How does a binder grip a patch of loops where greasy side chains lie among polar backbone groups? The nonpolar surfaces call for a close fit, while any polar group taken out of water needs a new hydrogen-bond partner. That is the problem here for a nanobody directed at a type VI secretion protein, of which this sequence may be a single domain.

The target: MGSPVSLKGHMHVCPKVDPGPRPHIGGPVISTQQSFVTVDGIPIATVGDTCICTGVPTNDGIASGSTIANINGKSIARQGDPCDHGGKLTQGVPWLTFE

The starting nanobody: QVQLVESGGGLVQPGGSLRLSCAASGFTVSSYSMAWFRQAPGKEREGVSWLDGSDGSTTYVDSVKDRFTISRHNANNTVYLQMNMLKPEDTAIYYCAASQIFAPFAPEKIYQYWGQGTQVTVSS

Modelled complex:
């Protein structure tokens, strides 16, 4: 059973808190390494794409994705996939899933 | 302009062999995930075989495993499906399809380009 594919603009949550405290919170995928494979004109996210953390000036990244599906050798990111700061993507396209 | 053109279909006896060809133009087959789908009379179109363009790996549904072989020839930009030990159940229109998403067992909805199909009939 596969997980829904995430797109540019789909959200992640981030549990990390910097000293201060400064919670990272989370935010959308803001930059994708490719823009030509799309769902409804919106680029599919892959491992290594950039997510913003709205609570801090540093960005997060998508850490891992599908074990079977890729674009240009980069694994497709999905709802539930981990991000570099320890969070995860929370949105995906429910009709397009990969393991 | 992208085109996929299948050929090599025909009538064959059970136990026989056919080789289907899918000539591609407008893109390089080694840059795409290529697949063969088939549709038998009164049935939904189903995936048969997949070729990952990035590393050349192949995947097959269980019903054709060890009988069918997908391959490509980069110099003539063509994908092949060698079909051996053919059974009446293999009777179908066979379609070549291409996508930039690489996945084994990928569903037909991710394929951007399709050929017209070629008829394979297995009957005594």
């Amino acid at each position: 059973m596969g997980s829904p594919v995430s797109l540019k603009g789909h959200m992640h949550v981030c549990p990390k808190v910097d000293p201060g405290p400064r919670p990272h919170i989370g935010g959308p995928v803001i930059s994708t390494q490719q823009s030509f494979v799309t769902v409804d004109g919106i680029p599919i996210a892959t491992v290594g794409d950039t997510c913003i953390c709205t609570g801090v000036p540093t960005n997060d990244g998508i850490a891992s994705g599908s074990t079977i599906a890729n674009i240009n050798g980069k694994s497709i990111a999905r709802q539930g996939d981990p991000c570099d700061h320890g969070g995860k993507l929370t949105q995906g396209v429910p009709w397009l899933t990969f393991e | 302009q992208v085109q996929l053109v299948e050929s090599g279909g025909g009538l064959v006896q059970p136990g026989g062999s056919l080789r289907l060809s899918c000539a591609a133009s407008g893109f390089t087959v080694s840059s795409y995930s290529m697949a063969w789908f088939r549709q038998a009379p009164g049935k939904e179109r189903e995936g048969v075989s997949w070729l990952d363009g990035s590393d050349g790996s192949t995947t097959y549904v269980d019903s054709v495993k060890d009988r069918f072989t997908i391959s490509r020839h980069n110099a003539n930009n063509t994908v092949y499906l060698q079909m051996n030990m053919l059974k009446p159940e293999d009777t179908a229109i066979y379609y070549c399809a291409a996508s930039q998403i690489f996945a084994p067992f990928a569903p037909e909805k991710i394929y951007q380009y399709w050929g017209q199909g070629t008829q394979v009939t297995v009957s005594s």

Every structure and every verdict on binding comes from computation, and none from measurement. Residues are numbered sequentially along each chain, without an antibody scheme.

In the starting model, the nanobody relies on its third binding loop, CDR3, which lies against target residues including Val37, Ile71, Trp95 and Phe98. Each candidate makes substitutions in the template, meaning the best design so far.

What does Phe102Leu do to binding? It brings a predicted reduction. The binder's Phe102 rests against target Asn70, and their backbones share a hydrogen bond. With leucine, the nanobody has no reliable placement on the target. Leucine can offer the same backbone bond, so the ring's packing may be what this template misses.

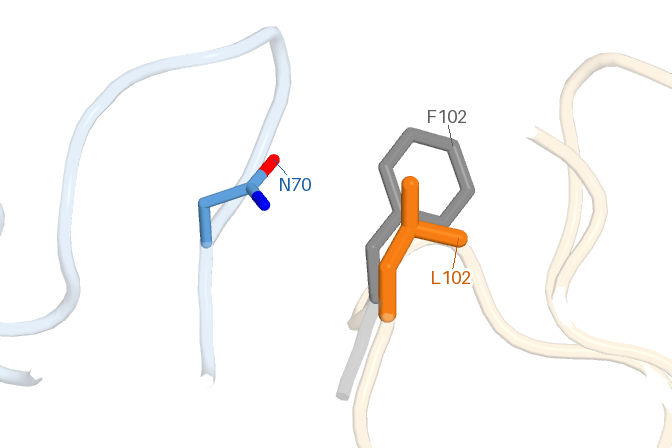
Phe102Leu beside target Asn70, with the old side chain gray, the new one orange and the target blue. Dashes in these pictures mark polar contacts in a single prediction; the description keeps to bonds found in a majority of the models.

If we can afford only candidates that improve binding, does Ala103Tyr qualify? It doesn't; predicted binding goes down. The methyl group of Ala103 sits against target Ala69 and Phe98, whereas tyrosine leaves the binding arrangement uncertain. A large ring probably cannot fit where the methyl does.

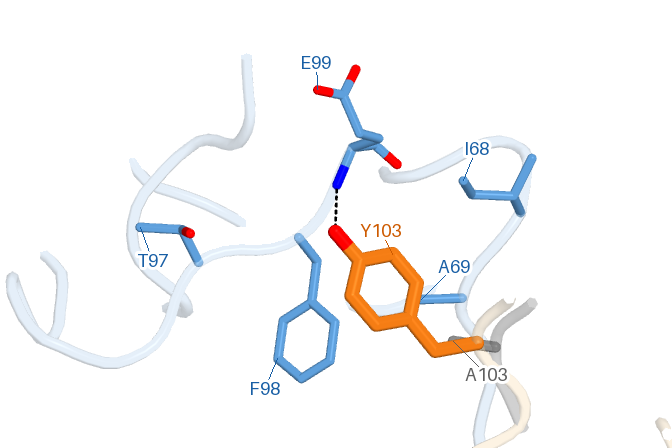
Ala103Tyr with target Ile68, Ala69 and Phe98.

Suppose Gln100Lys+Phe102Trp+Pro104Ser were present. Would the nanobody be a poorer binder? Yes, poorer by prediction. In the template, Gln100 touches target Phe36 and Val37, Phe102 meets Asn70, and Pro104 leans on Ile68. The candidate yields no trustworthy complex. Added charge, extra bulk and a looser backbone are all plausible causes, but they arrive together.

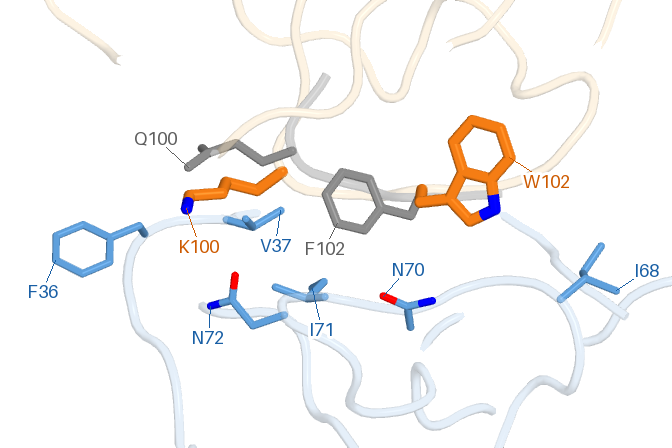
Gln100Lys and Phe102Trp with target Phe36, Val37 and Asn70.

After Ile110Arg, does the nanobody bind more or less avidly? Less avidly, the model suggests. Ile110, further along CDR3, only grazes target Leu96 and Phe98, yet with arginine the docking becomes uncertain. Perhaps a long, charged side chain is unwelcome beside these nonpolar groups.

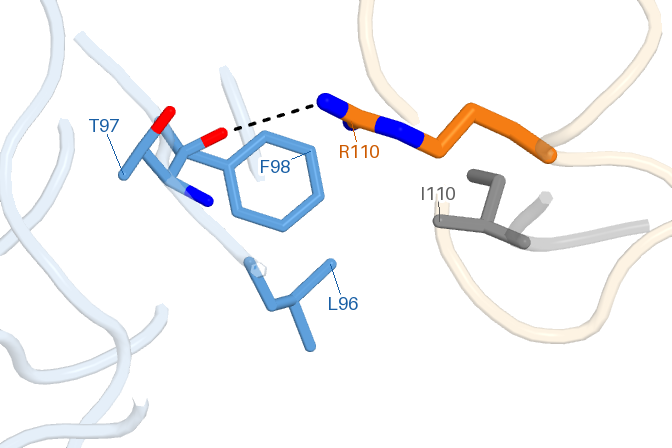
Ile110Arg near target Leu96, Thr97 and Phe98.

What comes of Ala103Lys? A drop in computed binding. Alanine's fit against target Ala69 and Phe98 gives way to a complex too doubtful to interpret. Lysine would need both room for its chain and water or a partner for its charge, and this spot may offer neither.

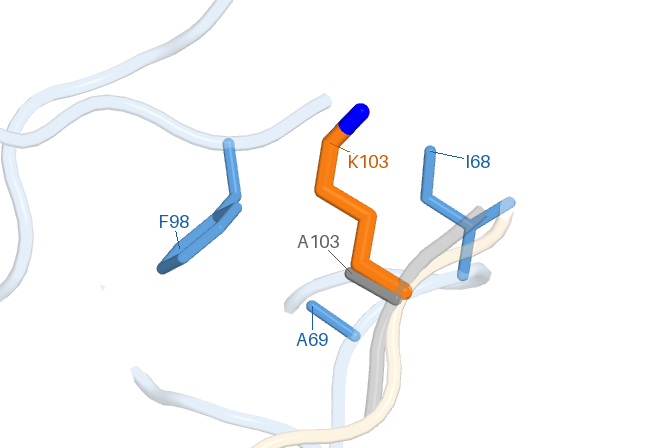
Ala103Lys among target Ile68, Ala69 and Phe98.

Does Asp52Arg+Phe102Val+Ala103Asn earn a place on a budget reserved for improvements? No, modelled binding falls. Asp52, in the binder's CDR2, has no lasting contact with the target, while Phe102 engages target Asn70 and Ala103 meets Ala69 and Phe98. No dependable arrangement emerges for the candidate. The CDR3 substitutions are the natural suspects, though the charge reversal cannot be cleared.

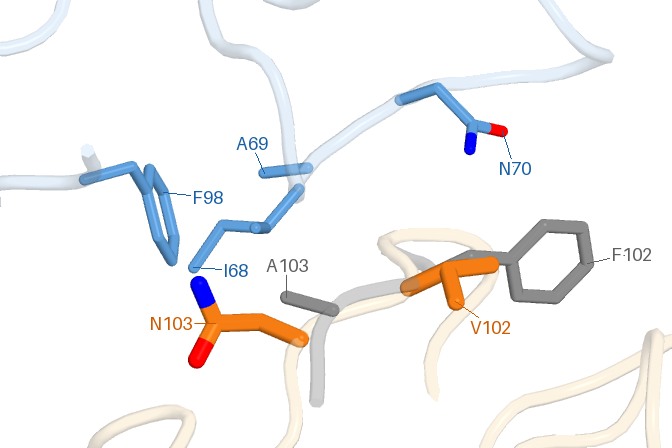
Phe102Val and Ala103Asn with target Ala69, Asn70 and Phe98.

Imagine Ala103Val on its own. Would binding suffer? Yes, it is predicted to. Valine keeps the nonpolar character that alanine presents to target Ala69 and Phe98, but the model no longer settles on a binding mode. That points to size or shape, since valine branches right beside the backbone.

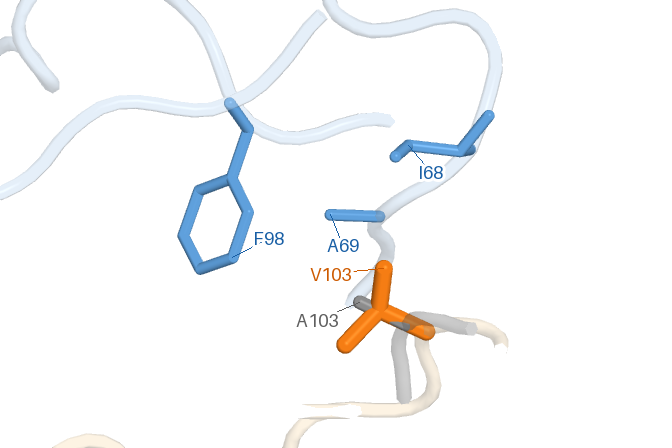
Ala103Val beside target Ile68, Ala69 and Phe98.

With Lys109Phe, is the hold tighter or looser? Looser, by the calculation. Lys109 in CDR3 lies against target Trp95 and donates a hydrogen bond to its backbone. A phenylalanine ring might seem a good neighbour for tryptophan, but it cannot make that bond, which may be why this candidate lacks a convincing fit.

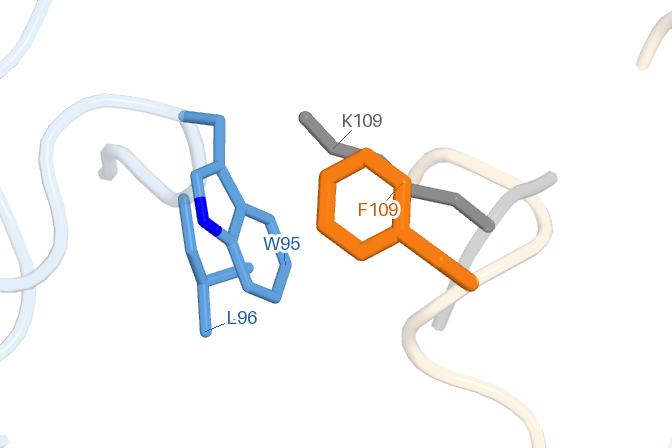
Lys109Phe with target Trp95 and Leu96.

What is the outcome of Gln100Tyr? Weaker predicted binding. Glutamine lies along target Phe36 and Val37, and with tyrosine the interface cannot be assigned reliably. An aromatic neighbour does not guarantee room for another ring, and the slimmer, more flexible glutamine may follow this surface better.

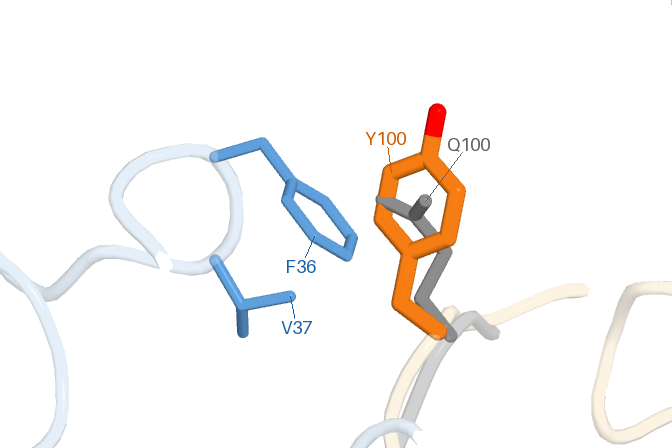
Gln100Tyr next to target Phe36 and Val37.

If only gains are worth paying for, do we buy Ala103Asp? We don't; expected binding declines. The methyl contact with target Ala69 and Phe98 is traded for an ill-defined complex. Aspartate is larger than alanine, and stripping water from its carboxylate in nonpolar surroundings probably adds a further cost.

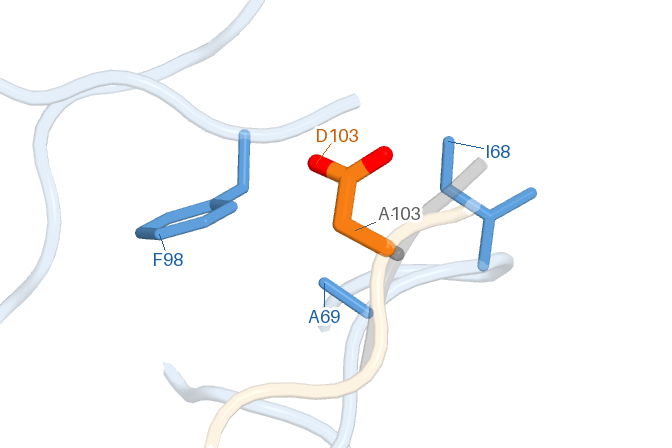
Ala103Asp with target Ile68, Ala69 and Phe98.

Suppose we had Asp52Gln+Ile101Lys+Phe102Asn. Would that be a poorer binder? Yes, according to the prediction. Ile101 nestles among target Val37, Ile71, Ile76 and Phe98, with Phe102 alongside at Asn70 and Asp52 out of steady contact. The candidate cannot be placed with assurance. Lysine in that hydrophobic cluster is a likely problem, although its effect is not isolated.

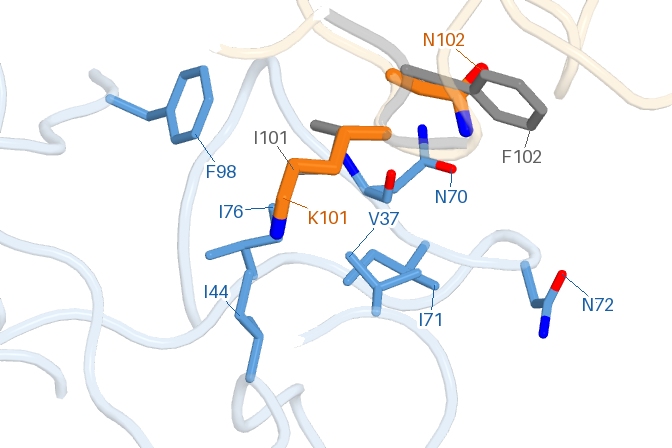
Ile101Lys and Phe102Asn, overlaid on the template's pose, with target Val37, Asn70, Ile71, Ile76 and Phe98.

Does Phe102Tyr+Pro104Val+Ile110Arg make the nanobody more avid or less? Less, in the model. The template's contacts from these positions, with target Asn70, Ile68 and, faintly, Leu96 and Phe98, have no dependable counterpart in the candidate. Ile110Arg already loses alone, so we learn little about its companions.

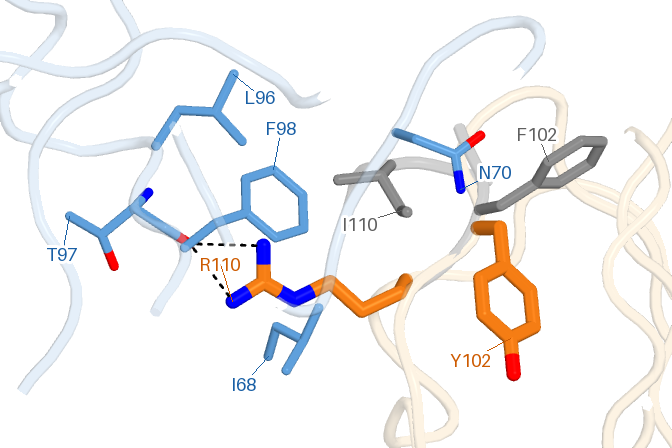
Phe102Tyr and Ile110Arg with target Asn70, Leu96 and Phe98.

What happens to binding with Ile101Leu? A large predicted improvement. Leucine keeps isoleucine's contacts with target Val37, Ile71 and Ile76, though not with Phe98. Elsewhere, the binder's Gln112 gains a hydrogen bond to the backbone of target Phe36, and Phe102 stops resting against Asn70 while retaining their backbone bond. Leucine and isoleucine are isomers, so the likely explanation is shape: moving the branch one carbon outward may let the loop seat differently. This candidate becomes the template.

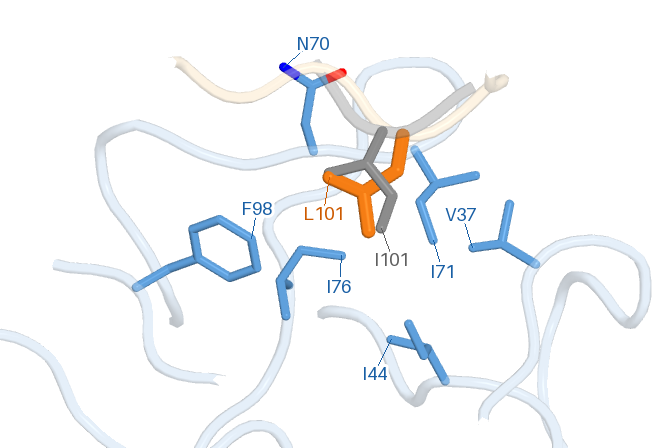
Ile101Leu among target Val37, Ile71, Ile76 and Phe98.

On this template, does Ala103Leu qualify for our improvements-only budget? It doesn't; predicted binding falls steeply. Alanine still meets target Ala69 and Phe98, and replacing it with leucine leaves no credible docking. As with valine, hydrophobicity apparently cannot make up for excess bulk.

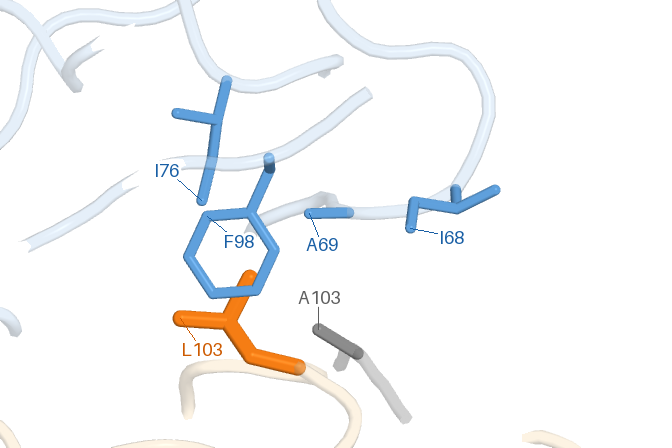
Ala103Leu with target Ile68, Ala69, Ile76 and Phe98.

Suppose Phe102Leu+Phe105Lys+Pro107Glu were added. Would the binder be poorer? No, it is predicted to be better. Leu102 preserves the backbone bond to target Asn70. Phe105 has no stable target contact, whereas Lys105 brushes Phe98. Pro107 touches target Leu96, and Glu107 reaches Trp95 as well, perhaps through the nonpolar stem of its side chain.

No single substitution can take the credit, and all three pass into the template. Recall that Phe102Leu alone harms the starting design in the model. It may be tolerated now because the ring's packing on Asn70 is already gone, or its companions may offset its cost.

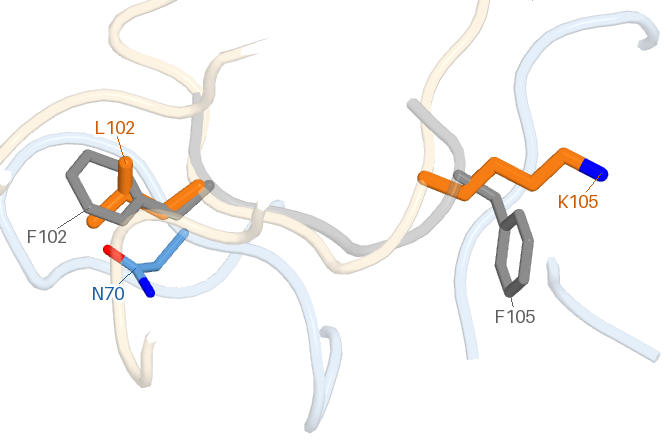
Phe102Leu and Phe105Lys, shown with target Asn70.

After Pro104Lys, is the target held more or less avidly? Less avidly, the prediction says. Proline rests against target Ile68, while lysine finds no persistent partner. The compact ring probably supplies both a nonpolar contact and a restraint on the loop's shape, so the template keeps it.

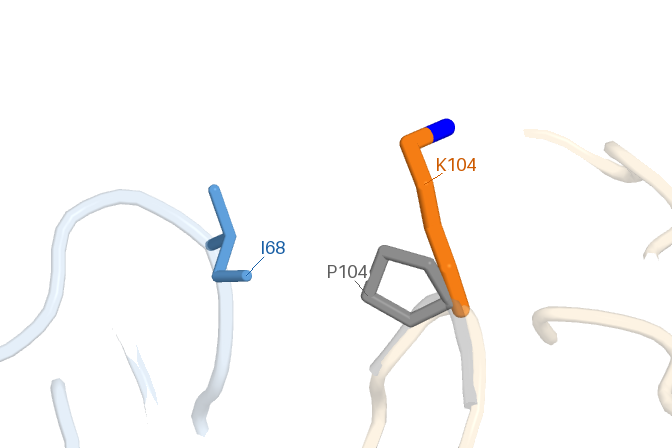
Pro104Lys beside target Ile68.

What is the effect of Asp52Asn? An improvement in computed binding. Neither aspartate nor asparagine at this CDR2 position keeps contact with the target, but the binder's nearby Ser54 gains a hydrogen bond to target Asn70. Removing the charge may help position that serine, though the contacts do not show how. The substitution is kept.

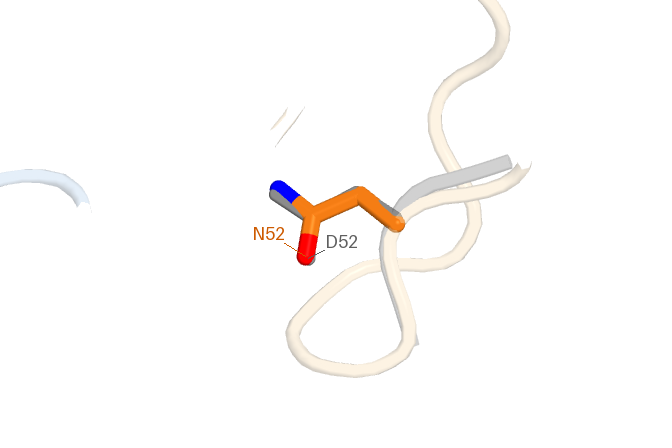
Asp52Asn, with no target residue near enough to be drawn.

The best design overall therefore carries Asp52Asn+Ile101Leu+Phe102Leu+Phe105Lys+Pro107Glu. It is predicted to bind far better than the start, and its interface is modelled with confidence.

Its sequence: QVQLVESGGGLVQPGGSLRLSCAASGFTVSSYSMAWFRQAPGKEREGVSWLNGSDGSTTYVDSVKDRFTISRHNANNTVYLQMNMLKPEDTAIYYCAASQLLAPKAEEKIYQYWGQGTQVTVSS

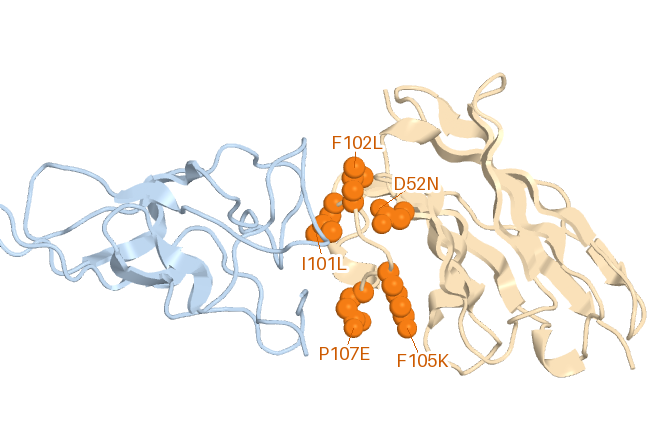
The whole final complex, with the target pale blue, the binder pale orange and the side chains that differ from the start as orange spheres.

So what does this target want from a binder? The predictions favor a closely fitted nonpolar core in CDR3: leucine at 101, which in the final model meets target Val37, Ile71 and Phe98; a small alanine at 103 against Ala69 and Phe98; and proline at 104 against Ile68. Around that core, the binder's Gln100 lies on target Phe36, while its Glu107, Lys109 and Ile110 together cover target Trp95 and Leu96.

They also favor hydrogen bonds flanking this packing, from binder Gln112 to the backbone of target Phe36, and from binder Ser54 and the backbone of Leu102 to target Asn70. Neutral asparagine is preferred to aspartate at binder position 52, apparently for an indirect reason.

Above all, the predictions argue against enlarging Ala103, whether with an aromatic, aliphatic or charged side chain. They also disfavor tyrosine at 100, phenylalanine at 109, and a long positive side chain at 104 or 110, and possibly at 101. At this site, they reward a matching shape more than added bulk.